Fitting a minibinder to a thioesterase-like protein

How does a small protein grip a surface that mixes greasy side chains, an exposed strand and charged groups? It has to cover the nonpolar parts while giving a partner to each polar group it takes away from water. The target posing this problem is a fluoroacetyl-CoA-specific thioesterase-like domain-containing protein from Bacteroidales.

Target sequence: METGLTYTSTVVVSKENVAATMGSGDLNVFATPAMVALMENAAMSAVADELPEGSTTVGAMMNTTHIKPSAVGDTVSATAVLKEVEGRKLTFEVRAQDSKGVIGEGTHVRYIVDKEKFMSKLS

Starting binder, 63 residues: SVSVEFAFIKDENGIPVHRSWKFASEEDDAAVEAMSDDELVEFLAEMEREMDRIEAELRRAAQ

Here is the predicted structure of the unmutated complex.
């Protein structure tokens, strides 16, 4: 698995993903948890085709800013770039933007695991 | 043993809306890298269980 793998995930800000609906605030602006989910989706997608059969990735650290509100109707995209591979540990740079520019950026860590083994340990 | 730091983003009512963890030190990071695949899976599942316990406490405190 090579560093530099990248993916961009996109969503439209709607009533379903604003802070008031998701419970992370009282404003009708794109919710922080929605931005984080979009960033995680981008990181997971960036490496999906390079994983061993039966493997997945699980998220650990997410350290990101969310510095600007995005209005209903805007488009938000999150880009993840794989920066470091340390065995099963994957480190990404993540960045989200709307039509007006960057709204958040940071670092995200995921671990490669056997999917069935991980799910069996959760219960 | 491995030490981690948990982080939660809370809404204006104290309800957690995002959770994550990171290693407390480079030594803890290295210890995890030395784990077998089975040990790693168990460690990651324990992180999920611990975050579940902390999240439940945060939700109760917000009532």
């Amino acid at each position: 698995m090579e560093t530099g793998l990248t993916y961009t995930s996109t969503v439209v800000v709607s009533k379903e993903n604003v802070a008031a609906t998701m419970g992370s605030g009282d404003l009708n602006v794109f919710a922080t948890p929605a931005m984080v989910a979009l960033m995680e989706n981008a990181a997971m997608s960036a490496v999906a085709d390079e994983l061993p059969e039966g493997s997945t990735t699980v998220g650990a650290m997410m350290n990101t800013t969310h510095i600007k509100p995005s209005a209903v109707g805007d488009t938000v995209s999150a880009t993840a770039v794989l920066k470091e591979v340390e065995g099963r540990k994957l480190t990404f740079e993540v960045r989200a933007q709307d039509s007006k520019g960057v709204i958040g950026e940071g670092t995200h860590v995921r671990y490669i695991v056997d999917k069935e083994k991980f799910m069996s340990k959760l219960s | 043993s491995v030490s981690v730091e948990f982080a939660f983003i809370k809404d204006e009512n104290g309800i957690p809306v995002h959770r994550s963890w990171k290693f407390a030190s480079e030594e803890d990071d290295a210890a995890v890298e030395a784990m077998s695949d089975d040990e790693l899976v168990e460690f990651l599942a324990e992180m999920e269980r611990e975050m579940d316990r902390i999240e439940a406490e945060l939700r109760r405190a917000a009532q």

Every structure and binding effect here is computed, not measured. Each design changes the best binder so far, called the incumbent, and is compared with it.

Q: Is leucine 40 to aspartate expected to keep, gain or lose binding?

A: It is likely to lose a great deal. Leu40, in the binder's second helix, rests against target Arg88 and Tyr111, whereas the variant cannot be placed reliably. Burying a carboxylate in place of leucine is probably costly.

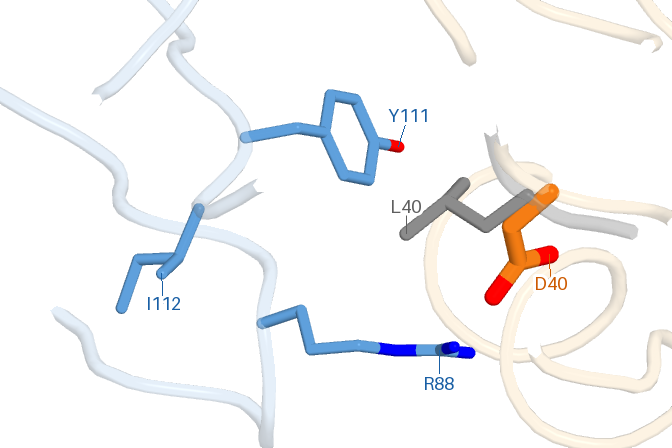
Leucine 40 (old side chain, gray) to aspartate (new, orange), overlaid on the earlier pose, with target Arg88, Tyr111 and Ile112 (blue). These views use one predicted model apiece and draw its polar contacts as dashes; only those that persist from model to model count as bonds in the text.

Q: Would I regret ordering glutamate 42 to serine?

A: Not really; predicted binding is about the same, and the incumbent stays. A salt bridge from the second helix to target Lys121 becomes a hydrogen bond, apparently an adequate substitute.

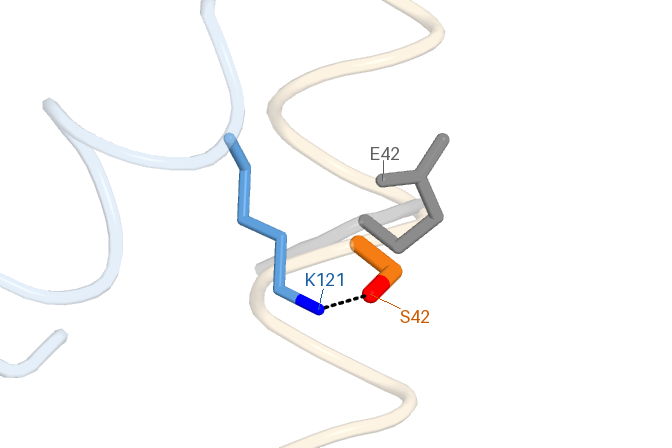
Glutamate 42 to serine, with target Lys121.

Q: Could you tell me whether serine 20 to threonine is likely to hurt the interaction?

A: Yes, it likely does. Ser20, on the binder's second strand, touches target Met61. With threonine the binding geometry is uncertain, but the added methyl may crowd the site.

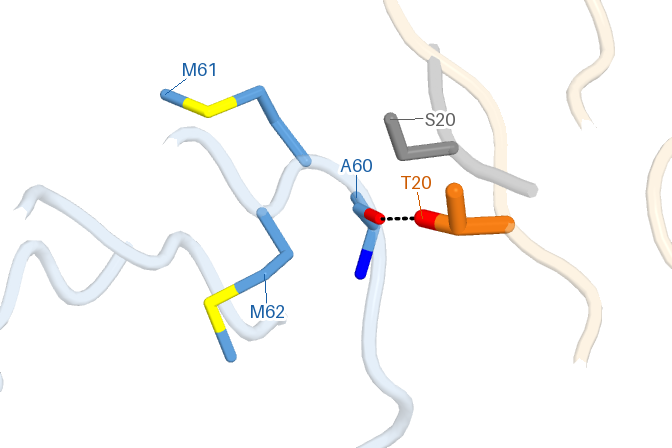
Serine 20 to threonine, with target Ala60, Met61 and Met62.

Q: Should tryptophan 21 to phenylalanine, together with phenylalanine 23 to serine, keep, gain or lose binding?

A: Expect a large loss. Both original second-strand residues contact target Tyr111, and binder Trp21 also meets target Ala60 and pairs its backbone with that of Met61. No dependable complex emerges for the variant. Lost aromatic surface is a plausible cause, though neither change can be blamed alone.

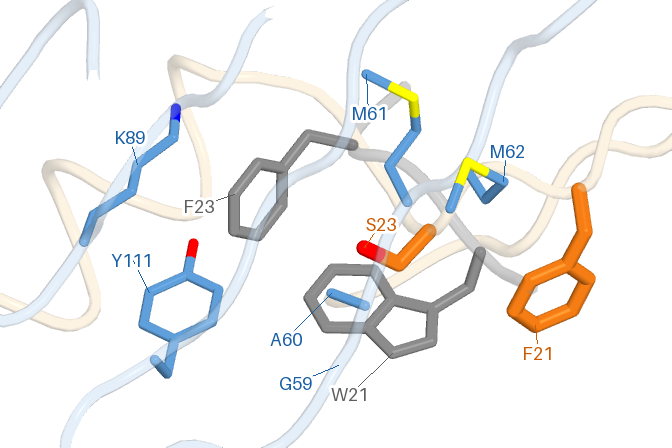
Tryptophan 21 to phenylalanine and phenylalanine 23 to serine, overlaid on the earlier pose, with target Ala60, Met61 and Tyr111.

Q: Is glutamate 33 to leucine something I'd regret ordering?

A: No, it improves predicted binding. Glu33, in the binder's first helix, only grazes target Glu86 and Arg88, while leucine settles against Glu86 and Lys89. Charged side chains have nonpolar stems that leucine can cover, and removing an acid near another acid may also help. This design becomes the incumbent.

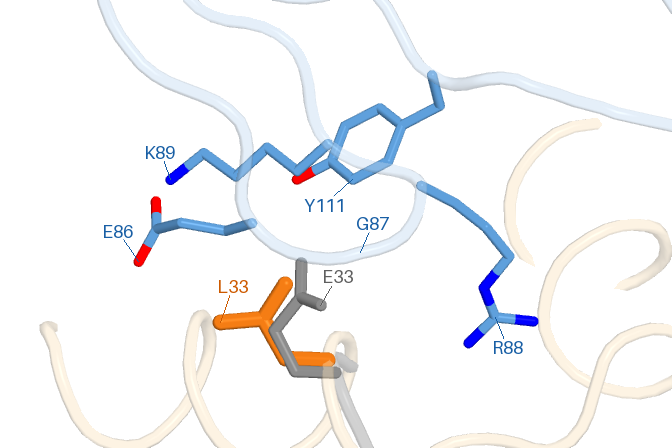
Glutamate 33 to leucine, with target Glu86, Arg88 and Lys89.

Q: Is isoleucine 9 to methionine likely to hurt the interaction?

A: No, it should actually help. Ile9, on the binder's first strand, hardly reaches target Thr32 and Val36. Methionine lies against both, presumably because it is longer and more flexible. Although binder Val41 loses contact with target Lys121, Met9 joins Leu33 in the incumbent.

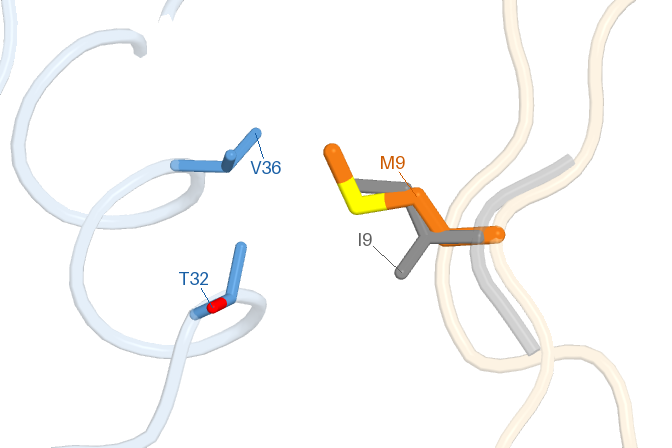
Isoleucine 9 to methionine, with target Thr32 and Val36.

Q: Would glutamate 42 to aspartate keep, gain or lose binding?

A: It is likely to keep it. The shorter acid preserves the salt bridge to target Lys121 and also leans on that residue, without evident benefit. The incumbent stays.

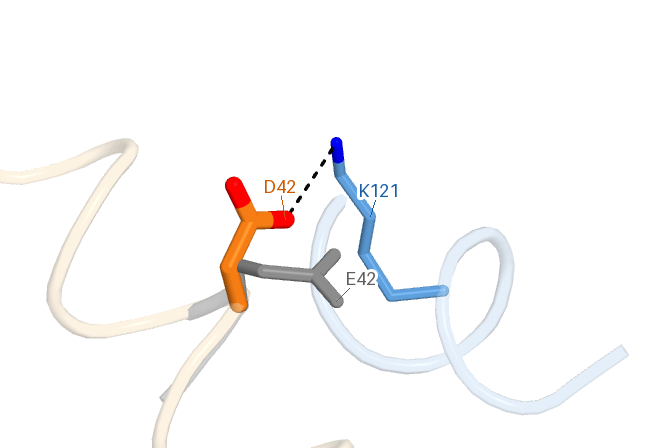
Glutamate 42 to aspartate, with target Lys121.

Q: Would I be sorry to order serine 20 to methionine?

A: Probably; modelled binding gets far worse. The side chain's contact shifts from target Met61 to Met62. Taken with threonine, this suggests there is little room here.

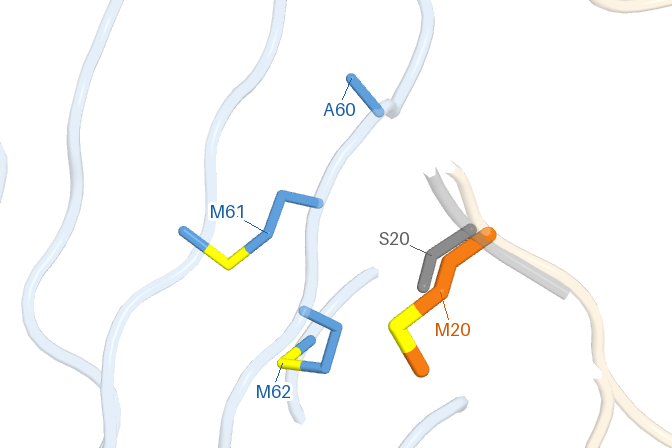
Serine 20 to methionine, with target Ala60, Met61 and Met62.

Q: Might leucine 44 to alanine hurt the interaction?

A: Yes, it likely hurts badly. Leu44, in the binder's second helix, nestles among target Val58, Tyr111 and Phe118. The variant finds no convincing placement, probably because alanine leaves this hydrophobic patch underfilled.

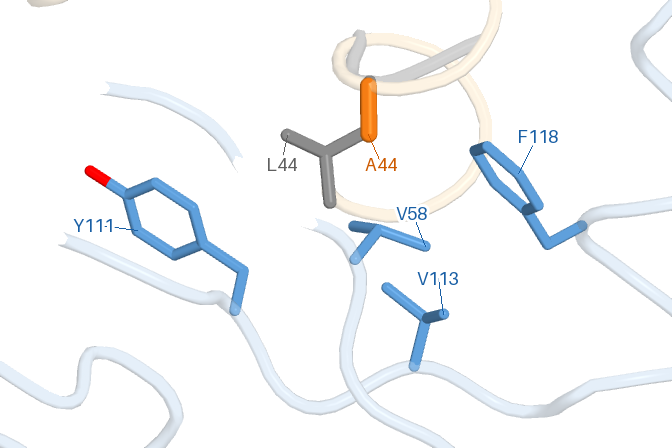
Leucine 44 to alanine, with target Val58, Tyr111 and Phe118.

Q: Is serine 20 to tryptophan expected to keep, gain or lose binding?

A: A large loss is likely. Contact again moves from target Met61 to Met62. Binder Trp21 loses its backbone pairing with target Ala60 and Met61, and binder Met9 leaves target Val36. A different hydrogen bond from Trp21 to Ala60 and renewed contact between binder Val41 and target Lys121 do not compensate. The bulk seems to pry the strands apart.

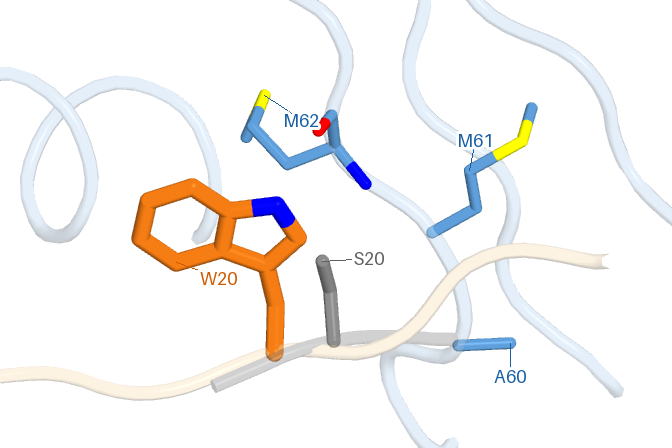
Serine 20 to tryptophan, with target Ala60, Met61 and Met62.

Q: Would I regret ordering alanine 45 to isoleucine?

A: Probably; predicted binding gets worse. This second-helix position extends its reach from target Lys121 to Phe118 and Leu122 as well. However, binder Leu44 loses target Val58 and Phe118, and binder Phe23 loses target Tyr111. The local gain appears to displace more useful packing.

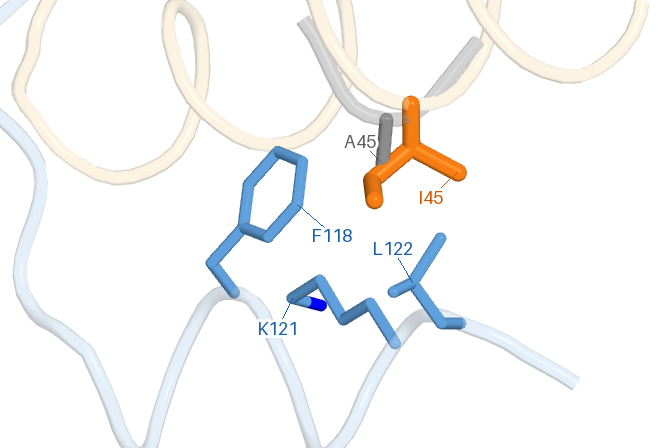
Alanine 45 to isoleucine, with target Phe118, Lys121 and Leu122.

Q: Could you say whether histidine 18 to valine is likely to hurt?

A: Yes, a severe loss is predicted. His18, on the binder's second strand, spans target Val36 and Met62. Valine keeps Val36 but trades Met62 for Pro33, while binder Ser20 gains a hydrogen bond to the backbone of target Met62. Histidine's reach and polarity may suit this spot better.

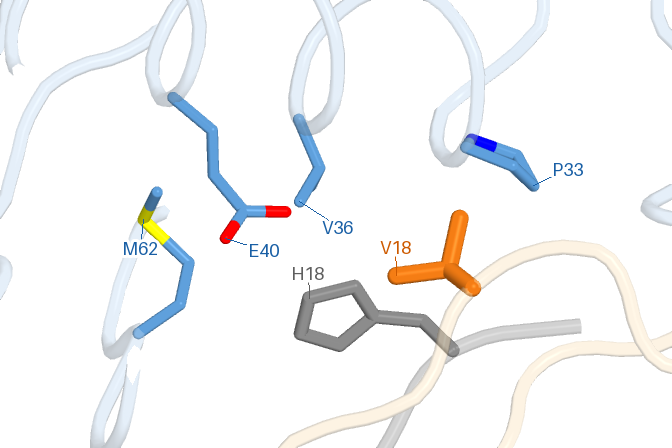
Histidine 18 to valine, with target Pro33, Val36, Glu40 and Met62.

Q: Should phenylalanine 23 to proline, together with glutamate 42 to aspartate, keep, gain or lose binding?

A: Expect a large gain. Proline only brushes target Tyr111, where phenylalanine sat against it, and binder Asp42 keeps the salt bridge to target Lys121. Binder Asp29 also comes near the like-charged target Glu86, so the contacts do not explain the gain. Since Asp42 alone makes little difference, proline is the likelier cause, perhaps by stiffening the backbone. Both changes enter the incumbent.

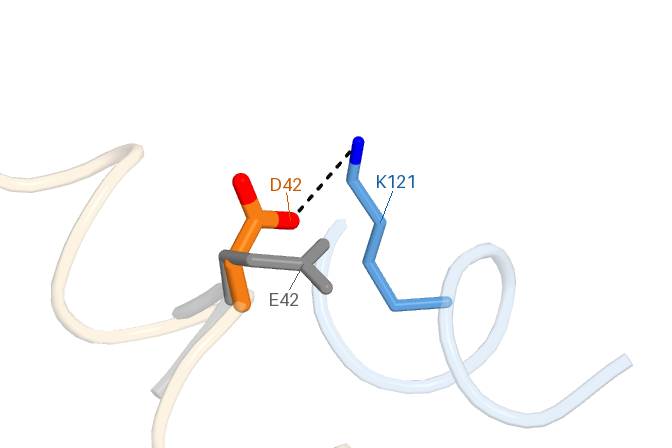
Glutamate 42 to aspartate in the paired design, with target Lys121.

Q: Is methionine 9 to isoleucine, with valine 41 to glutamate, an order I'd regret?

A: Probably; computed binding gets worse. Binder Met9 contacts target Thr32, Pro33 and Val36, a patch that isoleucine merely skims. In the second helix, Glu41 retains valine's contacts with target Val113, Lys117 and Lys121 and adds a hydrogen bond to the backbone of Asp114. Binder Asp38 gains a salt bridge to target Lys121. Shorter reach at position 9 or a partly buried charge at 41 could outweigh these additions.

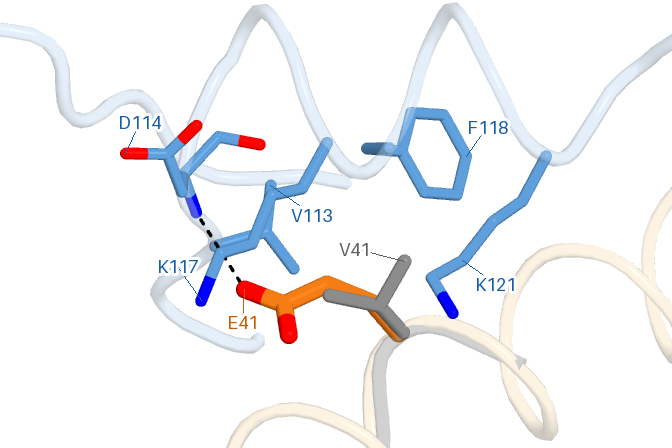
Valine 41 to glutamate, with target Val113, Asp114, Lys117 and Lys121.

Q: Is valine 32 to tryptophan likely to hurt the interaction?

A: Yes, it likely hurts greatly. Val32, in the binder's first helix, sits against target Tyr111. The variant has no trustworthy bound arrangement, suggesting that the large ring does not fit.

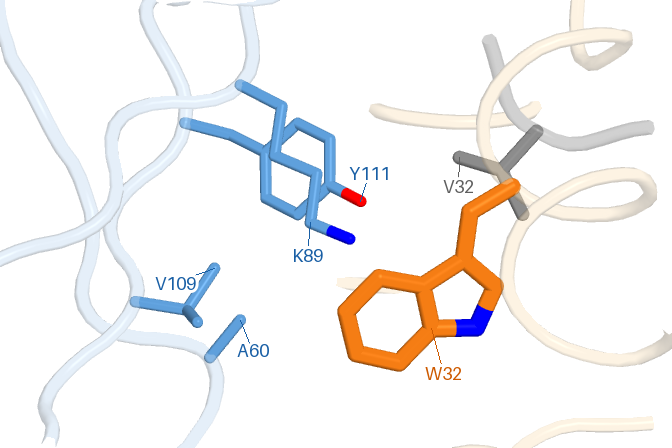
Valine 32 to tryptophan, with target Ala60, Lys89, Val109 and Tyr111.

Q: Would glutamate 48 to glutamine keep, gain or lose binding?

A: It is likely to keep it. Either side chain reaches from the second helix to target Phe118 and Leu122, so shape seems to matter more than charge. The incumbent stays.

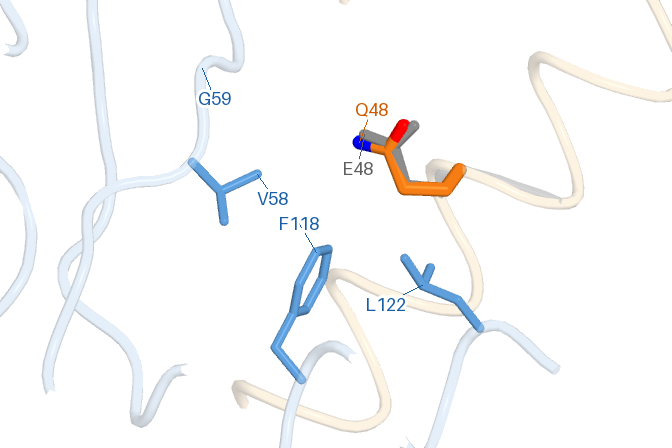
Glutamate 48 to glutamine, with target Phe118 and Leu122.

Q: Would I regret ordering leucine 44 to tryptophan?

A: Probably; predicted binding falls sharply. Leucine's fit against target Val58, Tyr111 and Phe118 gives way to an uncertain placement. With alanine also faring poorly, the patch appears to need a medium-sized side chain.

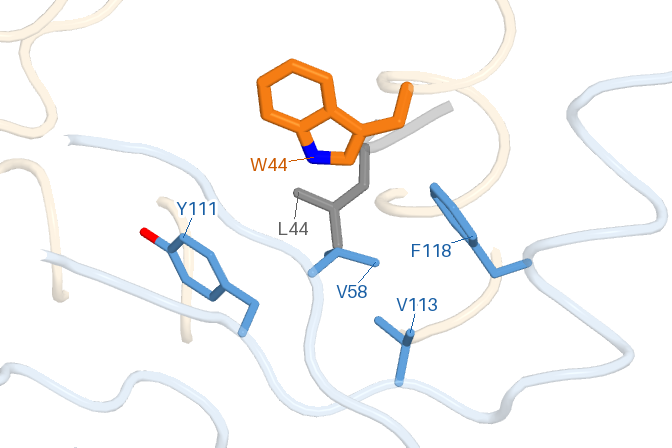
Leucine 44 to tryptophan, overlaid on the earlier pose, with target Val58, Tyr111 and Phe118.

The best design overall carries Met9, Pro23, Leu33 and Asp42. It is predicted to bind far better than the start, and its interface is modelled with confidence.

Final sequence: SVSVEFAFMKDENGIPVHRSWKPASEEDDAAVLAMSDDELVDFLAEMEREMDRIEAELRRAAQ

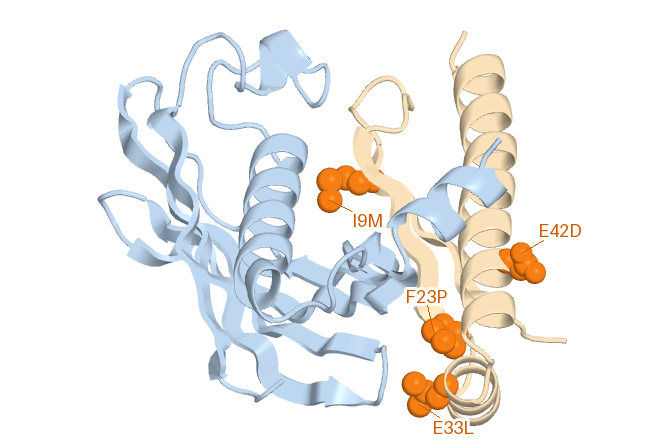
The final complex, with the target pale blue, the binder pale orange and side chains that differ from the start as orange spheres.

What, then, does this target want? Along the binder's strands, the predictions favor backbone pairing between Trp21 and target Ala60 and Met61, with a small serine at position 20. They also favor histidine at 18, which in the final model hydrogen-bonds to target Glu40, a long, flexible methionine at 9 and, probably, proline at 23.

On the binder's helices, they favor moderately sized nonpolar side chains at 32, 40 and 44 around target Tyr111, leucine at 33 and a small alanine at 45. Binder acids at 29, 37, 38 and 42 meet target Lys89, Arg88, Lys117 and Lys121 respectively, although 42 also accepts serine, just as 48 accepts glutamine. The predictions argue against an acid at 40, valine at 18, extra bulk at 20, 32 or 45, shrinking the aromatics at 21 and 23 together, and anything much smaller or larger than leucine at 44.